A leucine juts from a loop of the target and, in the starting design, sits among aromatic side chains from both halves of an antibody Fv. The target is a DUF3006 domain-containing protein from the Bacteroidota/Chlorobiota group. Every structure and outcome here is a computational prediction, and none comes from an assay.

Target sequence: MRLTDMEIGETYVATRSFHDDNGTLVLVGDHFTLEKIAPSGGTFAMAFEEETLYLDEERQSEIVEHVDRFLRLA

Starting design: VH: EVQLVQSGAEVKKPGSSVKVSCKASGYTFKYDLVSWVRQAPGQGLEWMGEILTFYGIAYYAQKFQGRVTITADESTSTAYMELSSLRSEDTAVYYCARLRGTLHAFMYWGQGTLVTVSS VL: NFMLTQPHSVSESPGKTVTISCTRSSGSIIRSYVQWYQQRPGSAPTTVIYRDSNRPSGVPDRFSGSIDSSSNSASLTISGLKTEDEADYYCQSYDFSAQEWVFGGGTKLTVL

Numbering runs sequentially along each chain, with no antibody scheme applied. That leucine is target L27. The light chain covers it together with target S17, F18, H19 and L25, while the heavy chain extends across target V13, T15, V28, D30 and H31. Each design is built on the best one so far, called the template, and is compared with it.

Heavy-chain L52S, in CDR-H2, is predicted to impair binding. The leucine only grazes target V13, A14, T15, V28 and G29, yet with serine the model cannot place the antibody reliably. Such light contacts hardly explain the result. Possibly the leucine shields this largely nonpolar patch or supports its own loop, which a small polar side chain would do poorly.

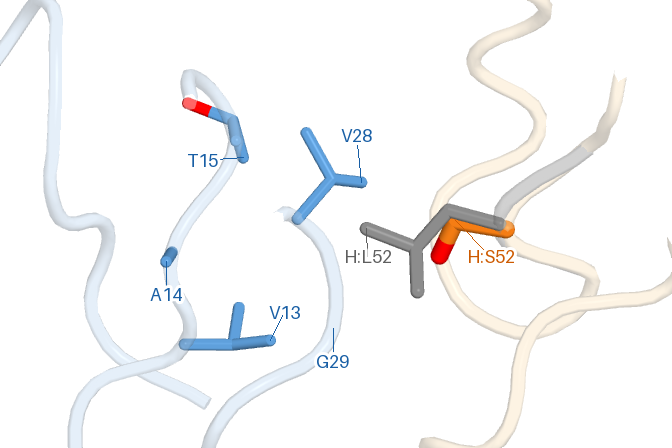
Heavy-chain L52S laid onto the template's pose, with the old side chain gray, the new one orange, and target V13, A14, T15, V28 and G29 blue. Throughout, dashed lines are the polar contacts of just the one model drawn; the description keeps to bonds found in a majority of the models.

Heavy-chain Y59L+L99F with light-chain Y33W+F96G is predicted to bind worse. In the template, heavy-chain Y59 hydrogen-bonds to the backbone of target T15 and rests on target V28, which heavy-chain L99 just reaches. Light-chain Y33 meets target L25, and light-chain F96 spreads over target S17, F18, H19, L25 and L27. No dependable pose emerges afterward. Glycine would leave that broad patch uncovered, but the blame cannot be divided among four replacements.

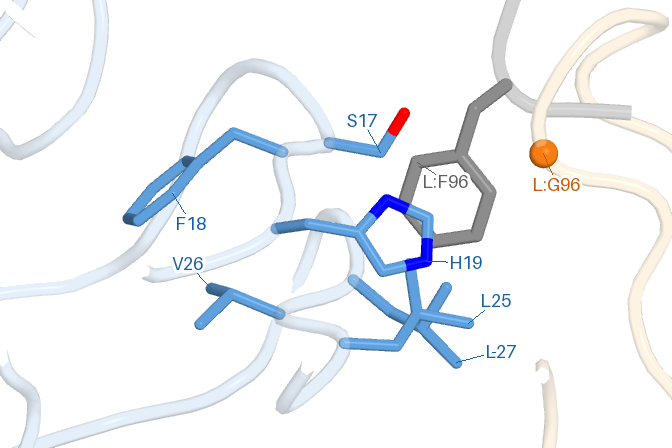
Light-chain F96G beside target S17, F18, H19, L25 and L27.

With heavy-chain I57T+H104N, predicted binding is reduced. Heavy-chain I57 lies against target T15, while H104, in CDR-H3, covers target L25 and L27 and hydrogen-bonds to target D30. The variant's placement is uncertain. Asparagine can form hydrogen bonds but has no ring to lay across leucines, which may matter, as may the smaller nonpolar surface of threonine.

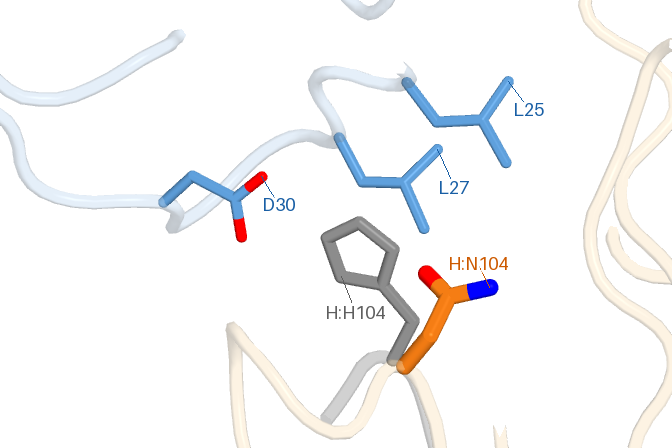
Heavy-chain H104N laid onto the template's pose, near target L25, L27 and D30.

Heavy-chain Y31N+Y55I+I57N with light-chain R31S is predicted to be tolerated, without a gain that would change the template. Heavy-chain N31 exchanges packing against target H31 for a hydrogen bond from its backbone. Heavy-chain I55 meets target T15 and R72, where tyrosine meets target V13 and L73, and heavy-chain N57 scarcely reaches target T15. Light-chain S31 keeps only the backbone hydrogen bond to target H19. Losses and gains may be cancelling, so the individual replacements need not be neutral.

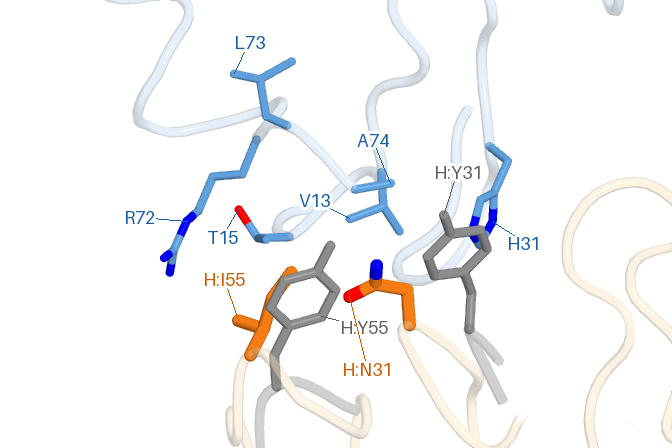
Heavy-chain Y55I+Y31N with target V13, T15, H31, R72, L73 and A74.

Heavy-chain Y59D with light-chain R31Q+Y33P+Y94D is less likely to bind, by the model. The tyrosines being replaced all touch the target: heavy-chain Y59 at T15 and V28, light-chain Y33 at L25, and light-chain Y94 at S17 and L27. Light-chain R31 engages target H19. The new contacts cannot be read with confidence. Putting short, charged aspartates beside valine and leucine is plausibly costly, and proline may also distort CDR-L1.

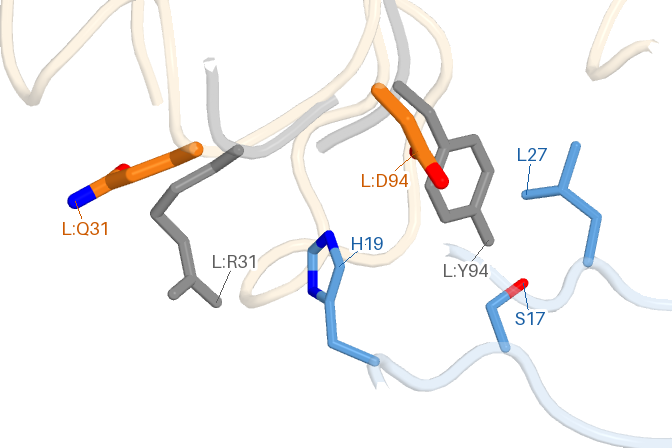
Light-chain Y94D+R31Q near target S17, H19 and L27.

Heavy-chain Y59V, on its own, is predicted to be damaging. The tyrosine bridges two features of the target, bonding to the backbone of T15 while leaning on V28, and without it the model settles on no clear pose. Valine is hydrophobic but short and has no hydroxyl. This position therefore seems to need reach, a hydrogen bond, or both.

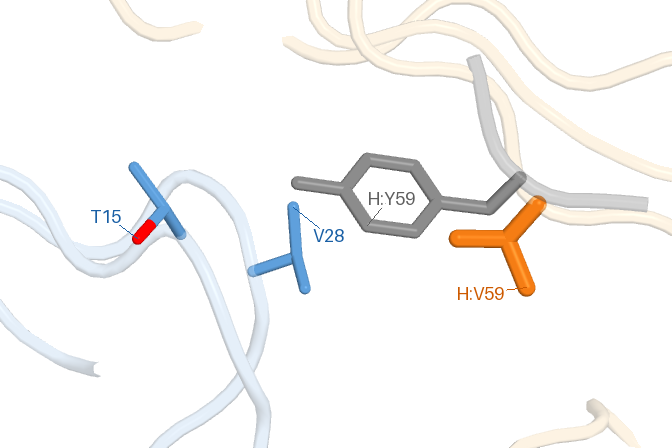
Heavy-chain Y59V beside target T15 and V28.

Heavy-chain Y55F is predicted to improve binding greatly, and this design becomes the template. Removing the hydroxyl gives up a hydrogen bond to the backbone of target L73. The ring keeps target V13 and now also contacts target T15, R72 and A74. Nearby, heavy-chain F29 settles against target H31 and heavy-chain F54 against target A74. A likely reading is that the hydroxyl holds the ring away from a better seat: a hydrogen bond can be worth less than the packing it prevents.

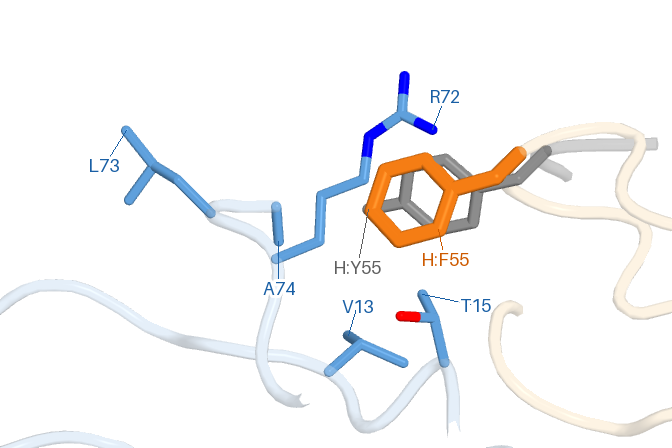
Heavy-chain Y55F among target V13, T15, R72, L73 and A74.

Next door, heavy-chain F54R is predicted to impair binding. Phenylalanine sits against target A74, whereas arginine only skims it. Heavy-chain F55 also loses that alanine, and light-chain Q99 loses its bond to the backbone of target S17, although heavy-chain T102 gains contact with target D30. A flexible, charged side chain is probably a poor partner for this small nonpolar spot.

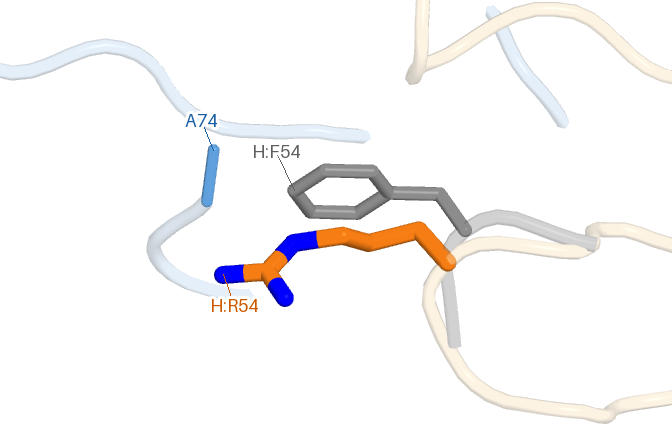
Heavy-chain F54R beside target A74.

Predicted binding is improved by heavy-chain L33V+T102N, and both replacements enter the template. Heavy-chain V33 contacts target V28, as the leucine does. In CDR-H3, threonine hardly reaches target D30 and H31, but asparagine fits against both. Its backbone hydrogen-bonds to target D30, and it also bonds to the backbone and side chain of target H31. An amide both donates and accepts hydrogen bonds, so this network is the likelier source of the gain, though neither replacement is tested alone.

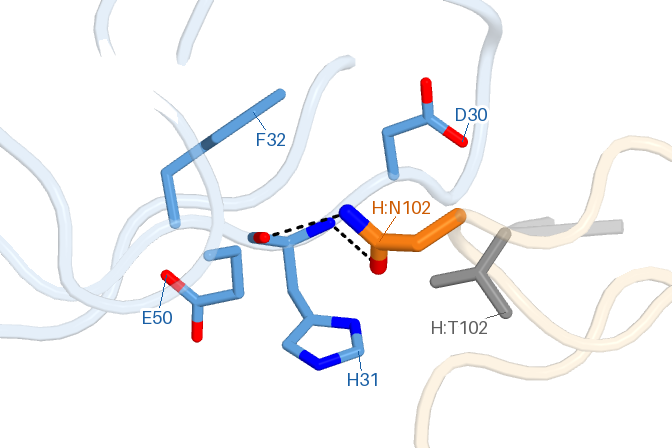
Heavy-chain T102N with target D30, H31, F32 and E50.

Heavy-chain F55E+H104T is predicted to bind far worse. It removes the ring lying on target V13, T15 and R72, along with the histidine that spans target L25, L27 and D30, and no trustworthy pose remains. Glutamate might look like a partner for target R72, but it would also bring charge against the valine, and threonine probably lacks the histidine's reach. Either or both could be responsible.

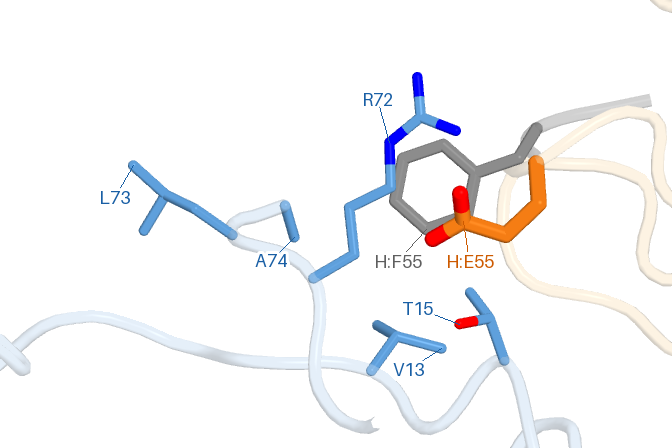
Heavy-chain F55E laid onto the template's pose, among target V13, T15, R72, L73 and A74.

Heavy-chain F29S, in CDR-H1, leaves predicted binding essentially unchanged, and the template keeps its phenylalanine. The ring's contact with target H31 disappears, and serine finds no lasting substitute. Heavy-chain H104 also loses target L25, and light-chain Y94 its hydrogen bond to target S17. The ring appears dispensable, perhaps because heavy-chain Y31 and N102 already engage the same histidine.

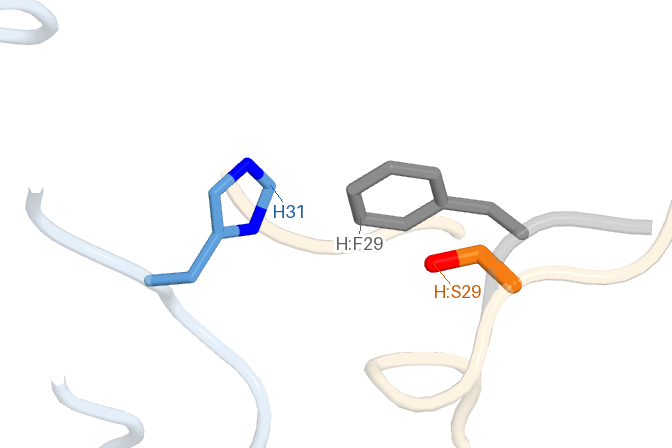
Heavy-chain F29S beside target H31.

Heavy-chain F29S+L52I+I57T with light-chain S28D is predicted to be damaging. Heavy-chain S29 again leaves target H31, and light-chain position 28 has no stable contact before or after. Heavy-chain I52 keeps target V28 but trades target V13 for T15. Heavy-chain T57 leaves target T15 and only brushes R72, while heavy-chain V33 loses target V28. Since F29S alone is tolerated, suspicion falls on the CDR-H2 pair, where altered branching and size may loosen the fit.

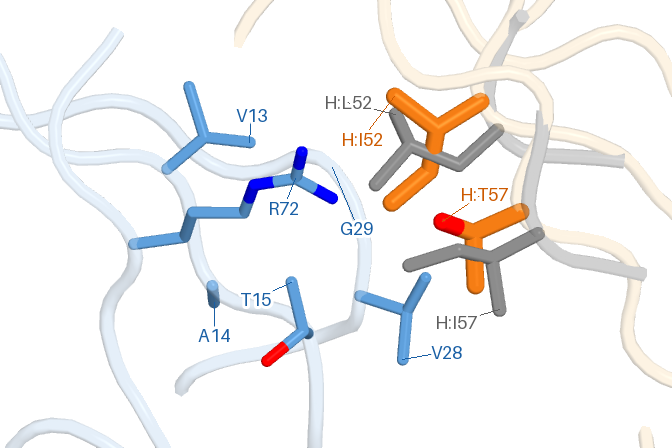
Heavy-chain L52I+I57T with target V13, T15, V28 and R72.

For heavy-chain Y31L+F55W+G101S with light-chain F96W, predicted binding is sharply reduced. Heavy-chain Y31 covers target T11, V13, H31 and A74, whereas leucine makes only glancing contacts. Heavy-chain W55 exchanges target T15 for A74, and light-chain W96 loses target H19. Heavy-chain S101 does add a hydrogen bond to the backbone of target G29, but heavy-chain F29, V33 and L52 each lose a partner. The bulkier rings may disturb the fit just as CDR-H1 gives up its broad contact.

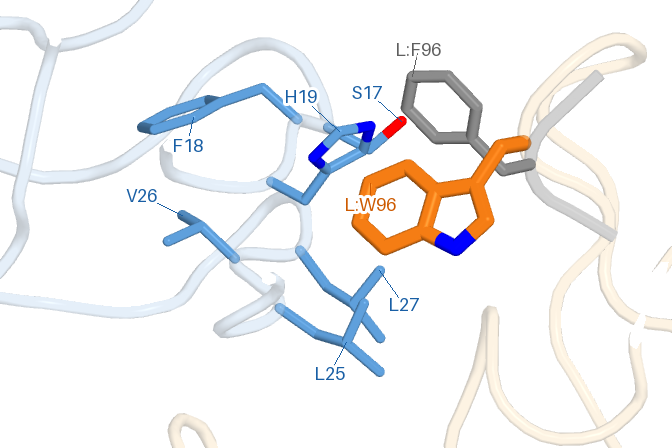
Light-chain F96W beside target S17, F18, H19, L25 and L27.

Heavy-chain K30I+G101P is less likely to bind, by the model. Neither lysine nor isoleucine at heavy-chain position 30 holds a steady contact. The glycine lies lightly against target G29, D30 and H31. Proline presses on that histidine, while heavy-chain F29 and N102 lose their packing against it. Proline may crowd its neighbours or restrict the CDR-H3 backbone, although an indirect effect of K30I cannot be excluded.

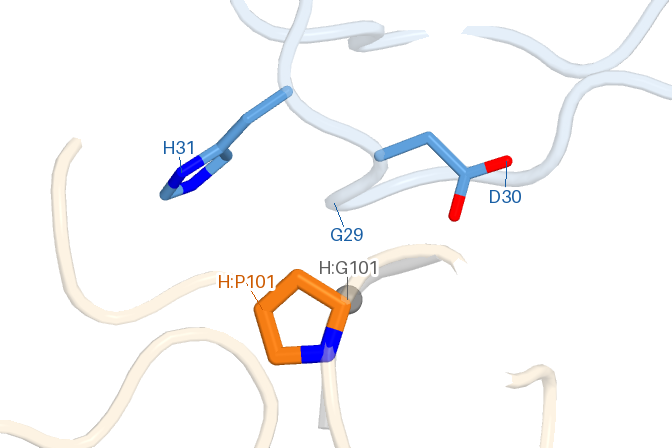
Heavy-chain G101P near target G29, D30 and H31.

Heavy-chain V33T with light-chain Y94R is predicted to impair binding. Threonine, similar in shape to valine, retains the contact with target V28. Arginine stays against target L27 but loses the tyrosine's packing and hydrogen bond at target S17. Light-chain Q99 takes up that serine, and heavy-chain I57 slips off target T15. The contacts point toward the lost tyrosine, though a hydroxyl beside target V28 may carry its own cost.

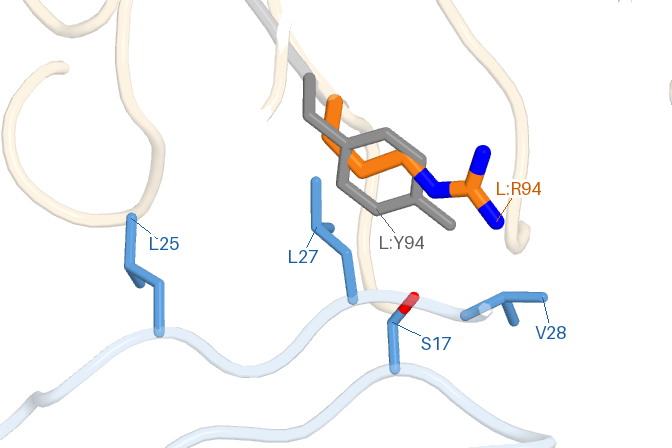
Light-chain Y94R with target S17, L25, L27 and V28.

Heavy-chain Y31F+L52H+F55G with light-chain R31G is predicted to bind much worse. Glycine at heavy-chain position 55 abandons the ring's contacts with target V13, T15 and R72. Heavy-chain F31 keeps target V13 and A74 but loses T11 and H31, and heavy-chain H52 keeps target V28 but loses V13. Light-chain G31 retains just the backbone bond to target H19. The replacements are not separated, but thinner packing around target V13 is a plausible cause.

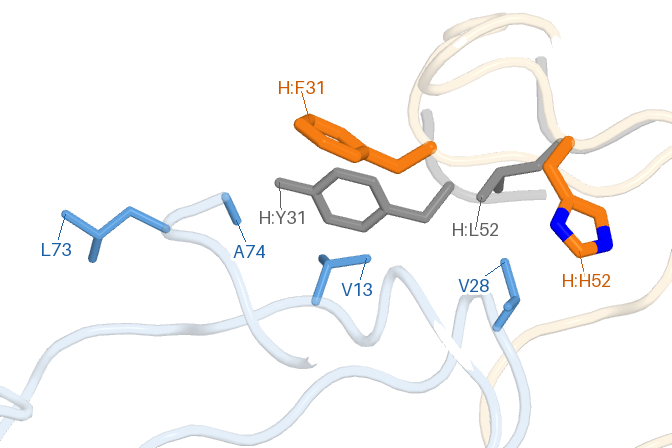
Heavy-chain Y31F+L52H, with the template laid onto the new pose, near target V13, V28, L73 and A74.

Heavy-chain E50M+F54I with light-chain R31S+F96L is predicted to be advantageous, and all four replacements are carried forward. Heavy-chain M50 lies against target V28, which the glutamate scarcely touches, while heavy-chain I54 eases away from target A74. Light-chain S31 loses the arginine's side-chain contacts with target H19 but keeps the backbone bond. Light-chain L96 covers target S17, F18, H19 and L25, just as phenylalanine does. Exchanging a charge for a hydrophobic side chain beside valine is an attractive explanation, but no design isolates it.

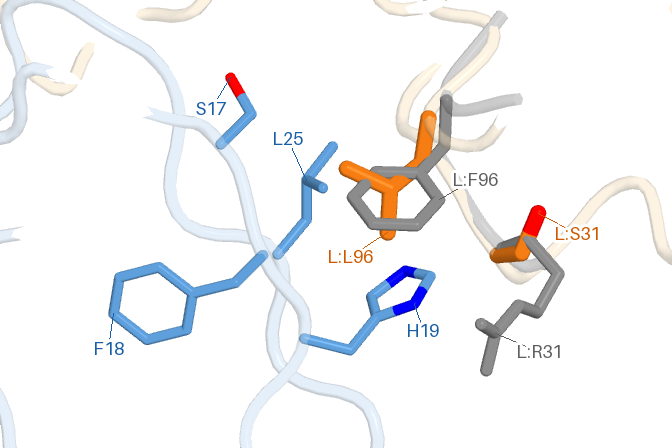
Light-chain F96L+R31S with target S17, F18, H19 and L25.

This design is the best overall. It carries heavy-chain L33V+E50M+F54I+Y55F+T102N and light-chain R31S+F96L, its interface is modelled with confidence, and it is predicted to bind far better than the starting design.

Final design: VH: EVQLVQSGAEVKKPGSSVKVSCKASGYTFKYDVVSWVRQAPGQGLEWMGMILTIFGIAYYAQKFQGRVTITADESTSTAYMELSSLRSEDTAVYYCARLRGNLHAFMYWGQGTLVTVSS VL: NFMLTQPHSVSESPGKTVTISCTRSSGSIISSYVQWYQQRPGSAPTTVIYRDSNRPSGVPDRFSGSIDSSSNSASLTISGLKTEDEADYYCQSYDLSAQEWVFGGGTKLTVL

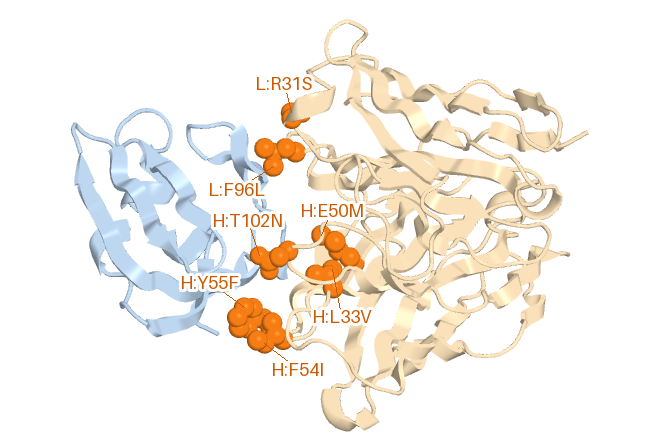
The whole final complex, with the target pale blue, the binder pale orange, and side chains that differ from the start shown as orange spheres.

Against this target, the predictions favor a close hydrophobic fit from CDR-H2 over target V13, T15, V28 and R72. The firmest evidence comes from single replacements in the heavy chain: phenylalanine over tyrosine at 55, leucine over serine at 52, and tyrosine over valine at 59, where it bonds to the target backbone. Heavy-chain M50 and I57 complete this surface, and heavy-chain Y31 extends it toward target H31.

At target D30 and H31, the predictions favor polar side chains that both pack and hydrogen-bond, namely heavy-chain N102 and H104, with glycine kept at heavy-chain position 101. Around target S17, L25 and L27, the favored design uses light-chain Y94 and W101, with leucine at light-chain position 96, where phenylalanine also fits. These preferences rest on combined replacements or, for W101, on contacts alone. Heavy-chain position 29 accepts serine, and light-chain position 31 appears to as well.

The predictions argue against shortening heavy-chain L52 or Y59 and against arginine at heavy-chain position 54. With less certainty about individual blame, they also disfavor glutamate, glycine or tryptophan at heavy-chain position 55, smaller residues in place of heavy-chain H104, charge at light-chain position 94, and glycine or tryptophan at light-chain position 96.